Engineer: How does a nanobody grip a surface where oily helical side chains sit among polar groups? Burying the first pays, while burying the second without partners costs. The target is PTS mannose transporter subunit IID from Enterococcus florum, possibly just one domain of it.

Target sequence: MNIIMMAHGTLANSLLKSTKMILGPIDNRVQAIDFGANESLEQLSNKLEKQLNKEMNLIFCDLKGGTPFNTAYLLRQKYPIKIVCGMNLGMLLEYFMHALSNDELPSLAIAKDAGIKAIEVFDLD

Starting nanobody: QVQLVESGGGLVQAEGSLRLSCLVSGDIERIYTMGWYRQAPGKQREFVARILGDGAIKYADSVRGRFTISKDNSKKTLYLQMGSLQPEDTAVYYCRLASYGEYWGQGTQVTVSS

Backbone model:
């Protein structure tokens, strides 16, 4: 199983660093790809394709419909790809705890549910 | 309130063995990782080993093959079995637990004499 995080700016790498801070060291099955302000869609596509393989590729993106998401979506014509968008730290912590502890691909519902649970409003006074 | 209490440290000769324990108490909603870190005098704290909530284990290269991390969920205890100890393993060893919060024990001294 291959896990890739993709987002605008430095968000993907920053989220991976925060995930490692909490979980401890993570093996090389998890990679982050940043989409820079001056990169074209083709440049991003080339960076992503270099990380894809014939096994299932799970891609976490920041925004549905953004360039990282659209790039991953187009490459699913050539590679087995699943996409989870709207990633946040709670989603990644919960999903990676399960995915890295097992050889099987956990249900993507785990990622979605954890991501939603991590969002709360504290309306004080 | 989550508390971590380490035990099992002490003085041991080179090539000797020790088993560290970390007792976890308090209410914990979700455990993402438990692990051991160490700090030798004058050095930064360094990673030793960790186990994810669902069981995946990772070791620092310096201890791989000599140390074994394990946990007993029924006893709420994390262990570090340390074998083939060398003087460079001398440090204060800290238990760490990460949930939505991060918790550290007070540490236990391990001293390996030559």
């Amino acid at each position: 199983m291959n896990i890739i995080m993709m987002a605008h700016g430095t968000l993907a790498n920053s989220l991976l660093k925060s995930t490692k801070m909490i979980l401890g060291p993570i093996d090389n099955r998890v990679q982050a790809i940043d989409f820079g302000a001056n990169e074209s869609l083709e440049q991003l596509s080339n960076k992503l394709e270099k990380q894809l393989n014939k096994e299932m590729n799970l891609i976490f993106c920041d925004l549905k419909g953004g360039t990282p998401f659209n790039t991953a979506y187009l490459l699913r014509q050539k590679y087995p790809i699943k996409i989870v968008c709207g990633m946040n730290l709670g989603m990644l912590l919960e999903y990676f705890m399960h995915a890295l502890s097992n050889d099987e691909l956990p249900s993507l519902a785990i990622a979605k549910d954890a991501g939603i649970k991590a969002i709360e409003v504290f309306d004080l006074d | 309130q989550v508390q971590l209490v380490e035990s099992g440290g002490g003085l041991v000769q080179a090539e000797g063995s020790l088993r560290l324990s970390c007792l976890v108490s308090g209410d914990i909603e979700r455990i993402y990782t438990m692990g051991w870190y160490r700090q030798a005098p004058g050095k930064q704290r360094e990673f030793v080993a960790r186990i994810l909530g669902d069981g995946a284990i990772k070791y620092a290269d310096s201890v791989r093959g000599r140390f074994t991390i394990s946990k007993d969920n029924s006893k709420k205890t994390l262990y570090l079995q340390m074998g083939s100890l060398q003087p460079e393993d001398t440090a204060v060893y800290y238990c760490r637990l990460a949930s939505y919060g991060e918790y550290w024990g007070q540490g236990t001294q391990v001293t390996v004499s030559s």

Analyst: Every structure and binding outcome here is a computed prediction, with nothing measured experimentally. Numbering runs sequentially along each chain, without an antibody scheme, and all mutations are in the binder.

Engineer: The starting design has no reliable placement on the target, so its CDR1 residues R30 and T33 have no known partners. True or false: R30F/T33N strengthens binding.

Analyst: False; predicted binding gets weaker. The variant is also unplaced, so contacts cannot explain why. The start remains the current lead.

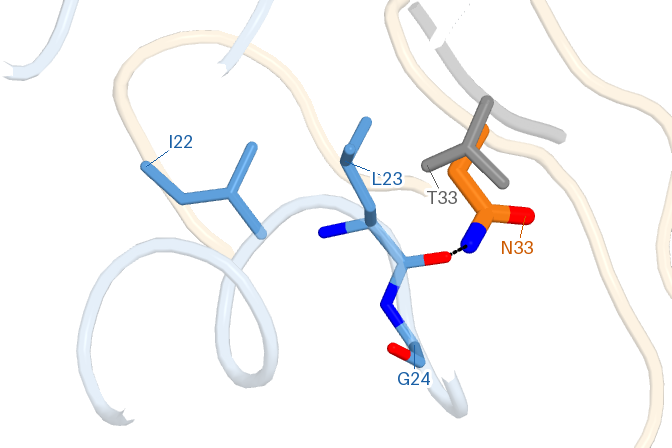
T33N near target I22, L23 and G24, with the old side chain gray, the new one orange and target residues blue. Here and below, any dashes link polar atoms that lie close in one sampled model; the text counts only contacts that most of the models share.

Engineer: Does Y32R/D54N/R96F, one mutation in each CDR, leave binding intact? Again, the old residues have no assignable contacts.

Analyst: No, it is predicted to impair binding. Without a credible pose, I cannot apportion blame.

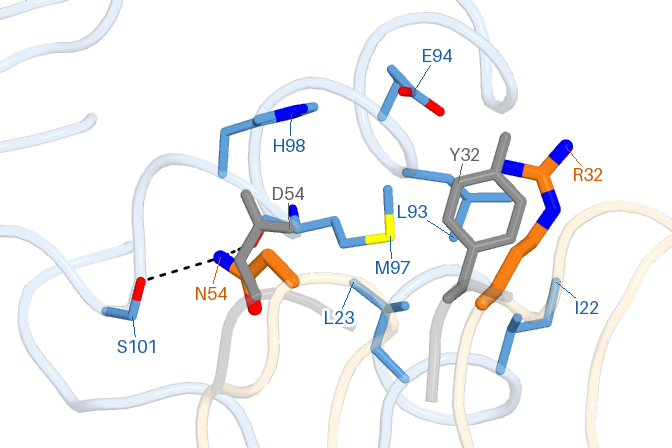
Y32R and D54N near target L23, L93, E94, M97 and H98.

Engineer: Would A56G, removing a methyl group from the still unplaced CDR2, strengthen the grip?

Analyst: Yes, it strengthens modelled binding and becomes the current lead. A convincing pose appears, with the backbone of G56 hydrogen bonded to target S101. Glycine probably allows a closer approach, or a backbone turn that alanine resists.

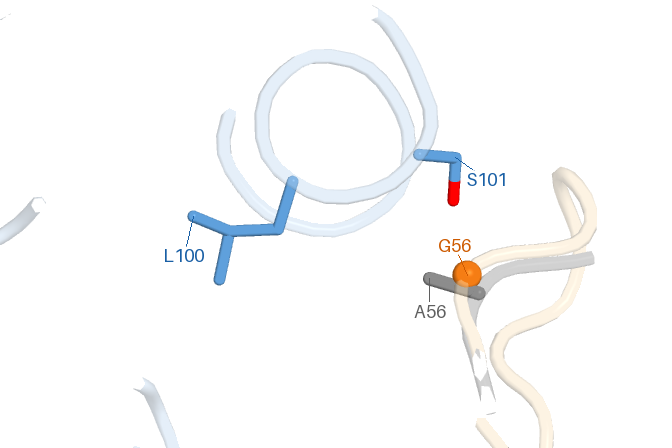
A56G beside target L100 and S101.

Engineer: In CDR2, L52 rests against target L23 and L100. D54 lies on target M97, H98 and S101, and hydrogen bonds to H98 and N102. True or false: L52Q/D54Y would outperform the current lead.

Analyst: False, it is predicted to underperform badly, with no dependable pose. A polar amide probably suits those leucines poorly, though the bulky tyrosine could also be responsible.

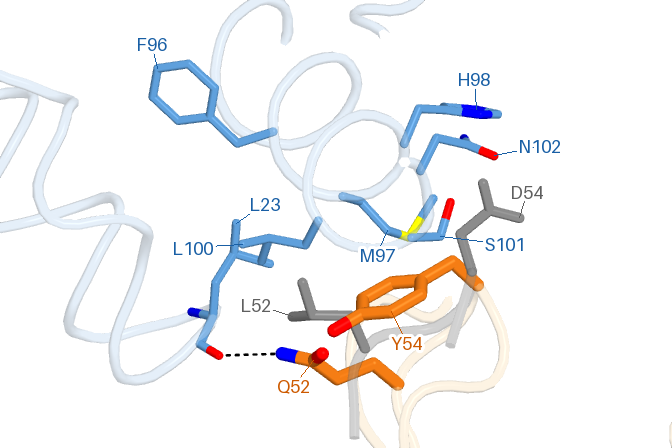
L52Q and D54Y among target L23, M97, H98, L100 and S101.

Engineer: D54 has those same partners, and K58 in CDR2 leans on target P25. What does D54P/K58E do to affinity?

Analyst: It lowers predicted affinity sharply, and the pose becomes uncertain. Proline gives up the aspartate's side-chain hydrogen bonds, while glutamate reverses a charge near target D27 and may be repelled. This round cannot separate the two.

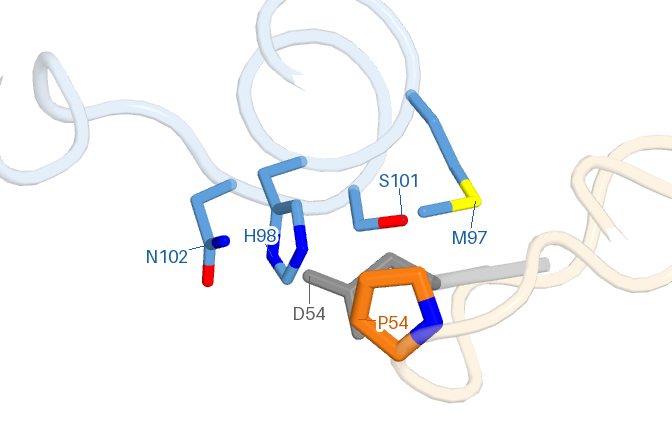
D54P near target M97, H98, S101 and N102.

Engineer: Y32 sits against target L23 and L93, R50 in CDR2 hydrogen bonds to the backbone of target P25, and A98 in CDR3 grazes target I22. True or false: Y32E/R50L/A98K strengthens binding.

Analyst: False; computed binding gets much weaker, with no trustworthy placement. Putting two charges beside oily residues while removing a hydrogen bond donor could all contribute.

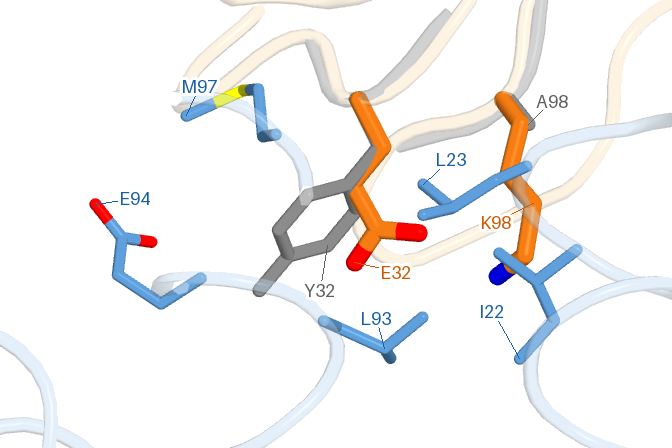
Y32E and A98K near target I22, L23 and L93, with the variant overlaid on the earlier design's pose.

Engineer: T33 touches target L23 and hydrogen bonds to its backbone, while D54 still bonds to target H98 and N102. Does T33S/D54E leave binding intact?

Analyst: Yes, and the prediction improves, so both mutations join the current lead. S33 keeps both interactions. E54 rests on target M97 and H98 without the aspartate's hydrogen bonds, and binder L52 now reaches M97 too. Closer nonpolar packing may outweigh the lost bonds, but neither mutation is isolated.

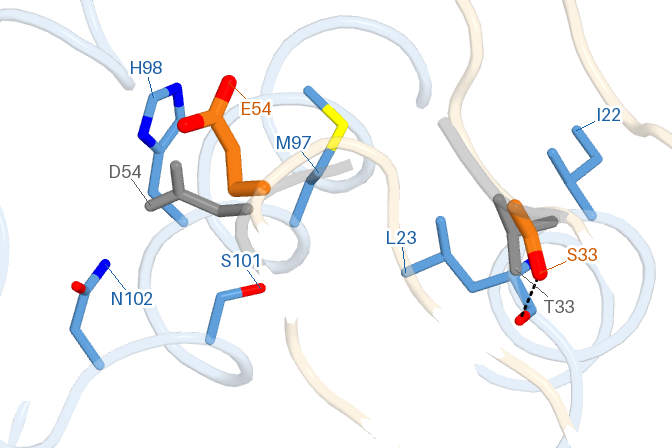
T33S and D54E with target L23, M97, H98 and N102.

Engineer: I31 in CDR1 only brushes target M97, and K58 lies against target P25. Would I31M/K58W strengthen the grip?

Analyst: No, predicted binding stays roughly where it was, so neither is kept. M31 remains peripheral, and W58 covers target P25 and D27. The wider contact brings no evident net benefit.

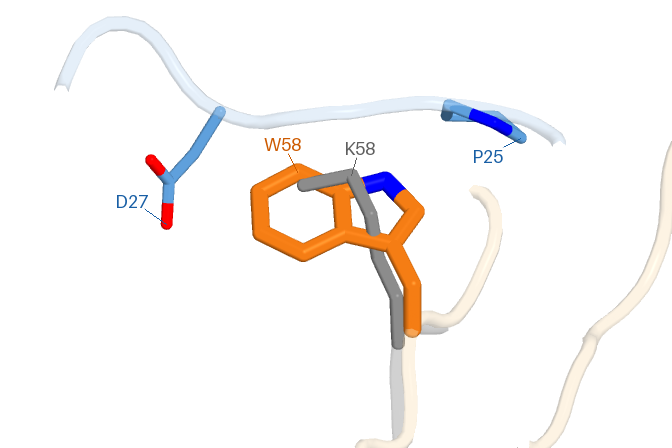
K58W beside target P25 and D27.

Engineer: I31 and K58 keep their partners, and E54 rests on target M97 and H98. True or false: I31V/E54P/K58Y would outperform the current lead.

Analyst: True, it is predicted to outperform it, and all three carry forward. V31 still just skims target M97, P54 contacts M97, H98 and S101, and Y58 spans P25 and D27. Proline may stiffen the loop while supplying a nonpolar face, though the credit is shared. Its success here casts suspicion on K58E in the earlier D54P/K58E pair, although the background also differs.

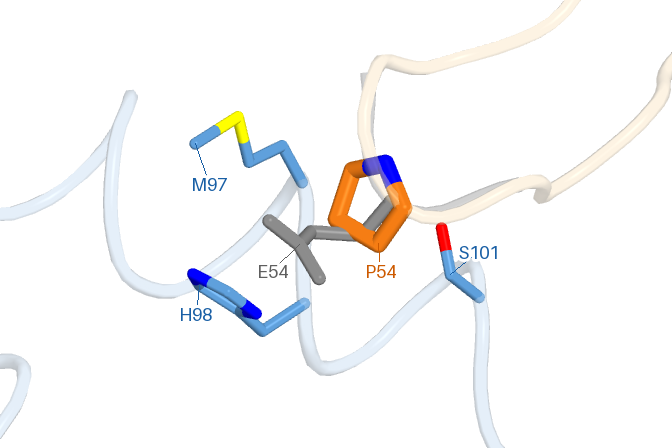
E54P against target M97, H98 and S101.

Engineer: G56 hydrogen bonds through its backbone to target S101. What does G56Y do to affinity?

Analyst: It lowers predicted affinity greatly, leaving no reliable pose. Since alanine also fares worse than glycine, this position probably lacks the room or backbone geometry for a side chain.

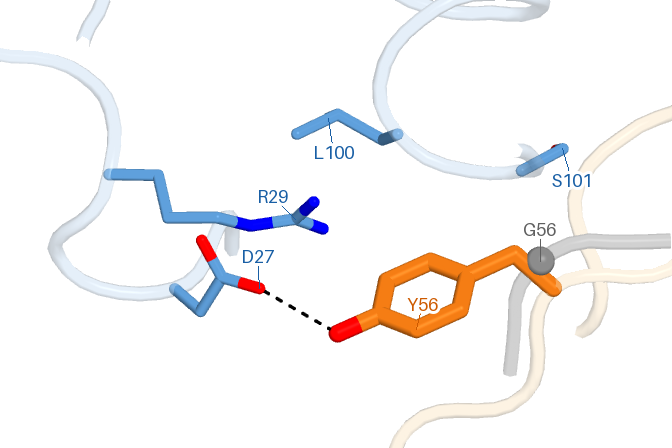
G56Y near target D27, R29, L100 and S101.

Engineer: Alongside that G56 bond, binder G55 makes slight contact with target S101. True or false: G55F/G56L strengthens binding.

Analyst: False; modelled binding gets far weaker, and the placement is lost. That fits a need for glycine at 56, though G55F may add its own penalty.

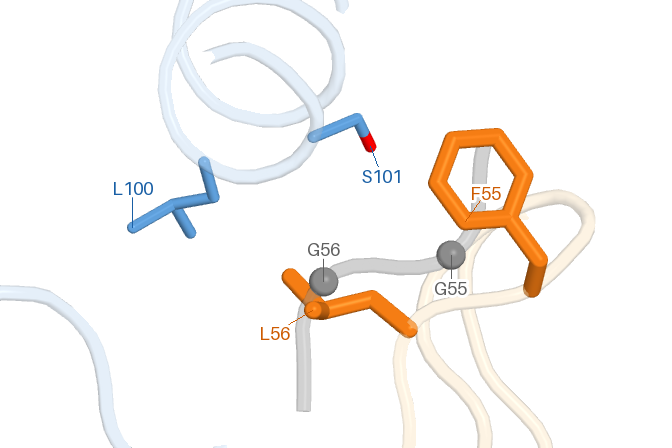
G55F and G56L beside target L100 and S101.

Engineer: Does G55N alone, at that glancing contact with target S101, leave binding intact?

Analyst: No, it is predicted to impair binding severely. N55 still grazes S101, but binder P54 loses target M97 and H98, and binder R50 loses a hydrogen bond to the backbone of target L23. I infer that this glycine shapes CDR2 so its neighbors can reach their partners.

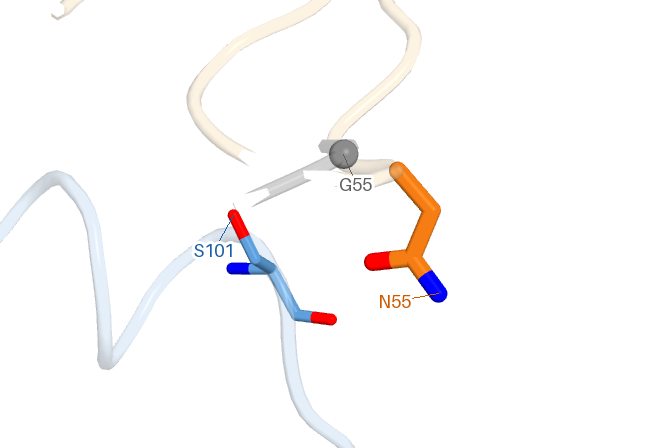
G55N beside target S101.

Engineer: R50 bonds to the backbone of target L23 and P25, L52 nestles among target L23, M97 and L100, and A98 meets target I22. Would R50I/L52M/A98I strengthen the grip?

Analyst: No, the predicted grip weakens drastically, and no clear pose survives. Isoleucine cannot replace arginine's hydrogen bonds, and the other two mutations may disturb the fit despite being hydrophobic.

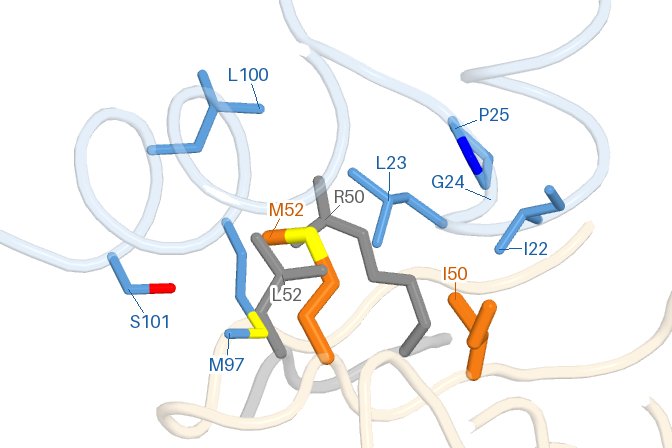
R50I and L52M near target L23, P25, M97 and L100.

Engineer: L52 occupies that same patch, and R96 in CDR3 hydrogen bonds to the backbone of target M21 and I22. True or false: L52A/R96N would outperform the current lead.

Analyst: False, it is expected to fall far behind, with its position unresolved. Alanine probably leaves a gap, and asparagine may be too short to reach the backbone carbonyls.

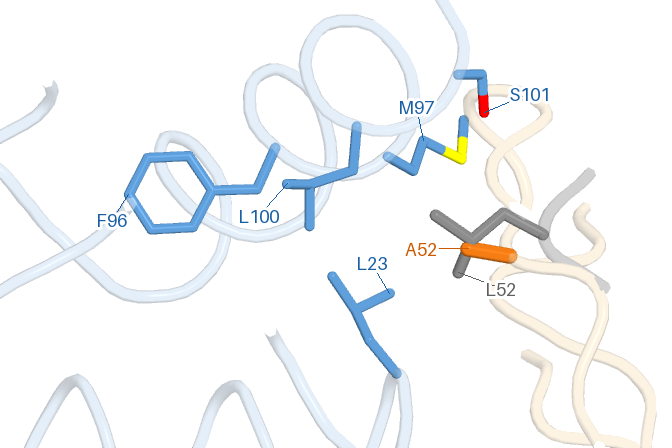
L52A near target L23, M97 and L100, with the variant overlaid on the earlier design's pose.

Engineer: S33 touches target L23 and bonds to its backbone, while L52 contacts L23, M97 and L100. What does S33L/L52V do to affinity?

Analyst: It lowers computed affinity steeply, without a credible pose. Leucine removes the hydroxyl at 33, and valine shortens the reach at 52; either could matter.

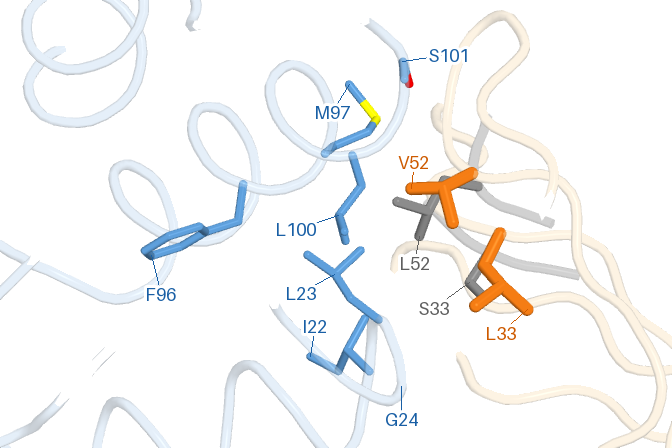
S33L and L52V near target L23, M97 and L100.

Engineer: Take the serine on target L23 by itself. True or false: S33L strengthens binding.

Analyst: False; predicted binding gets weaker. L33 still touches L23 but loses the hydrogen bond. Binder Y58 also loses target D27, and binder R96 its bond to target I22, suggesting that the extra bulk shifts the interface. The milder drop implies that L52V adds harm in the pair.

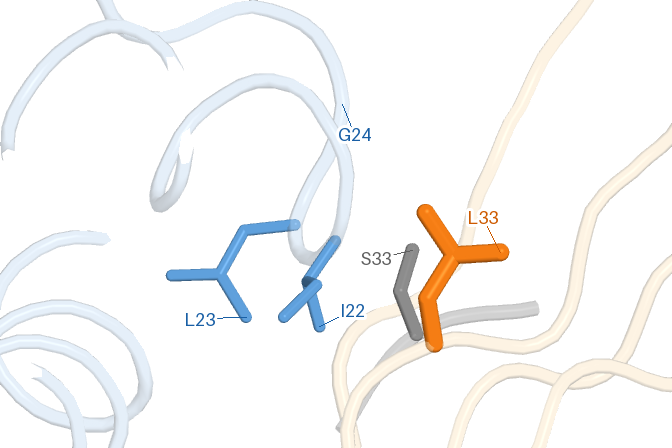
S33L beside target I22, L23 and G24.

Engineer: Which design comes out best overall?

Analyst: The one carrying I31V/T33S/D54P/A56G/K58Y. It is predicted to bind far better than the start, with moderate confidence in its interface.

Final sequence: QVQLVESGGGLVQAEGSLRLSCLVSGDIERVYSMGWYRQAPGKQREFVARILGPGGIYYADSVRGRFTISKDNSKKTLYLQMGSLQPEDTAVYYCRLASYGEYWGQGTQVTVSS

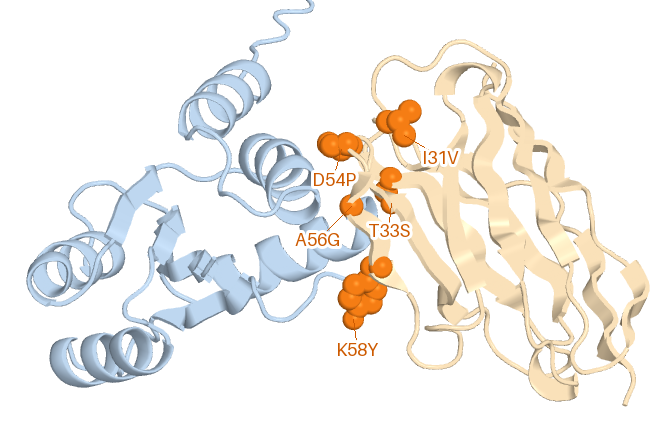
The final complex, with the target pale blue, the binder pale orange and side chains that differ from the start as orange spheres.

Engineer: So what does this target want from a binder?

Analyst: The predictions favor nonpolar cover for its helices, with binder Y32 on target I22, L23, L93 and M97, and binder L52 on L23, M97 and L100. In the best model, binder P54 lies on target M97, H98 and S101, A98 on I22, and the rings of Y58 and framework F47 on P25.

They also favor donors for the backbone from target M21 to P25: a small hydroxyl at binder position 33 and long arginines at 50 and 96. Binder R30 adds a salt bridge to target E94. The roles of Y32, R50, L52 and R96 are inferred, since none is mutated alone.

The clearest predicted preference is for glycine at binder positions 55 and 56. Avoid side chains there, bulk at 33 and, more tentatively, charges against the oily patch or an acid at 58.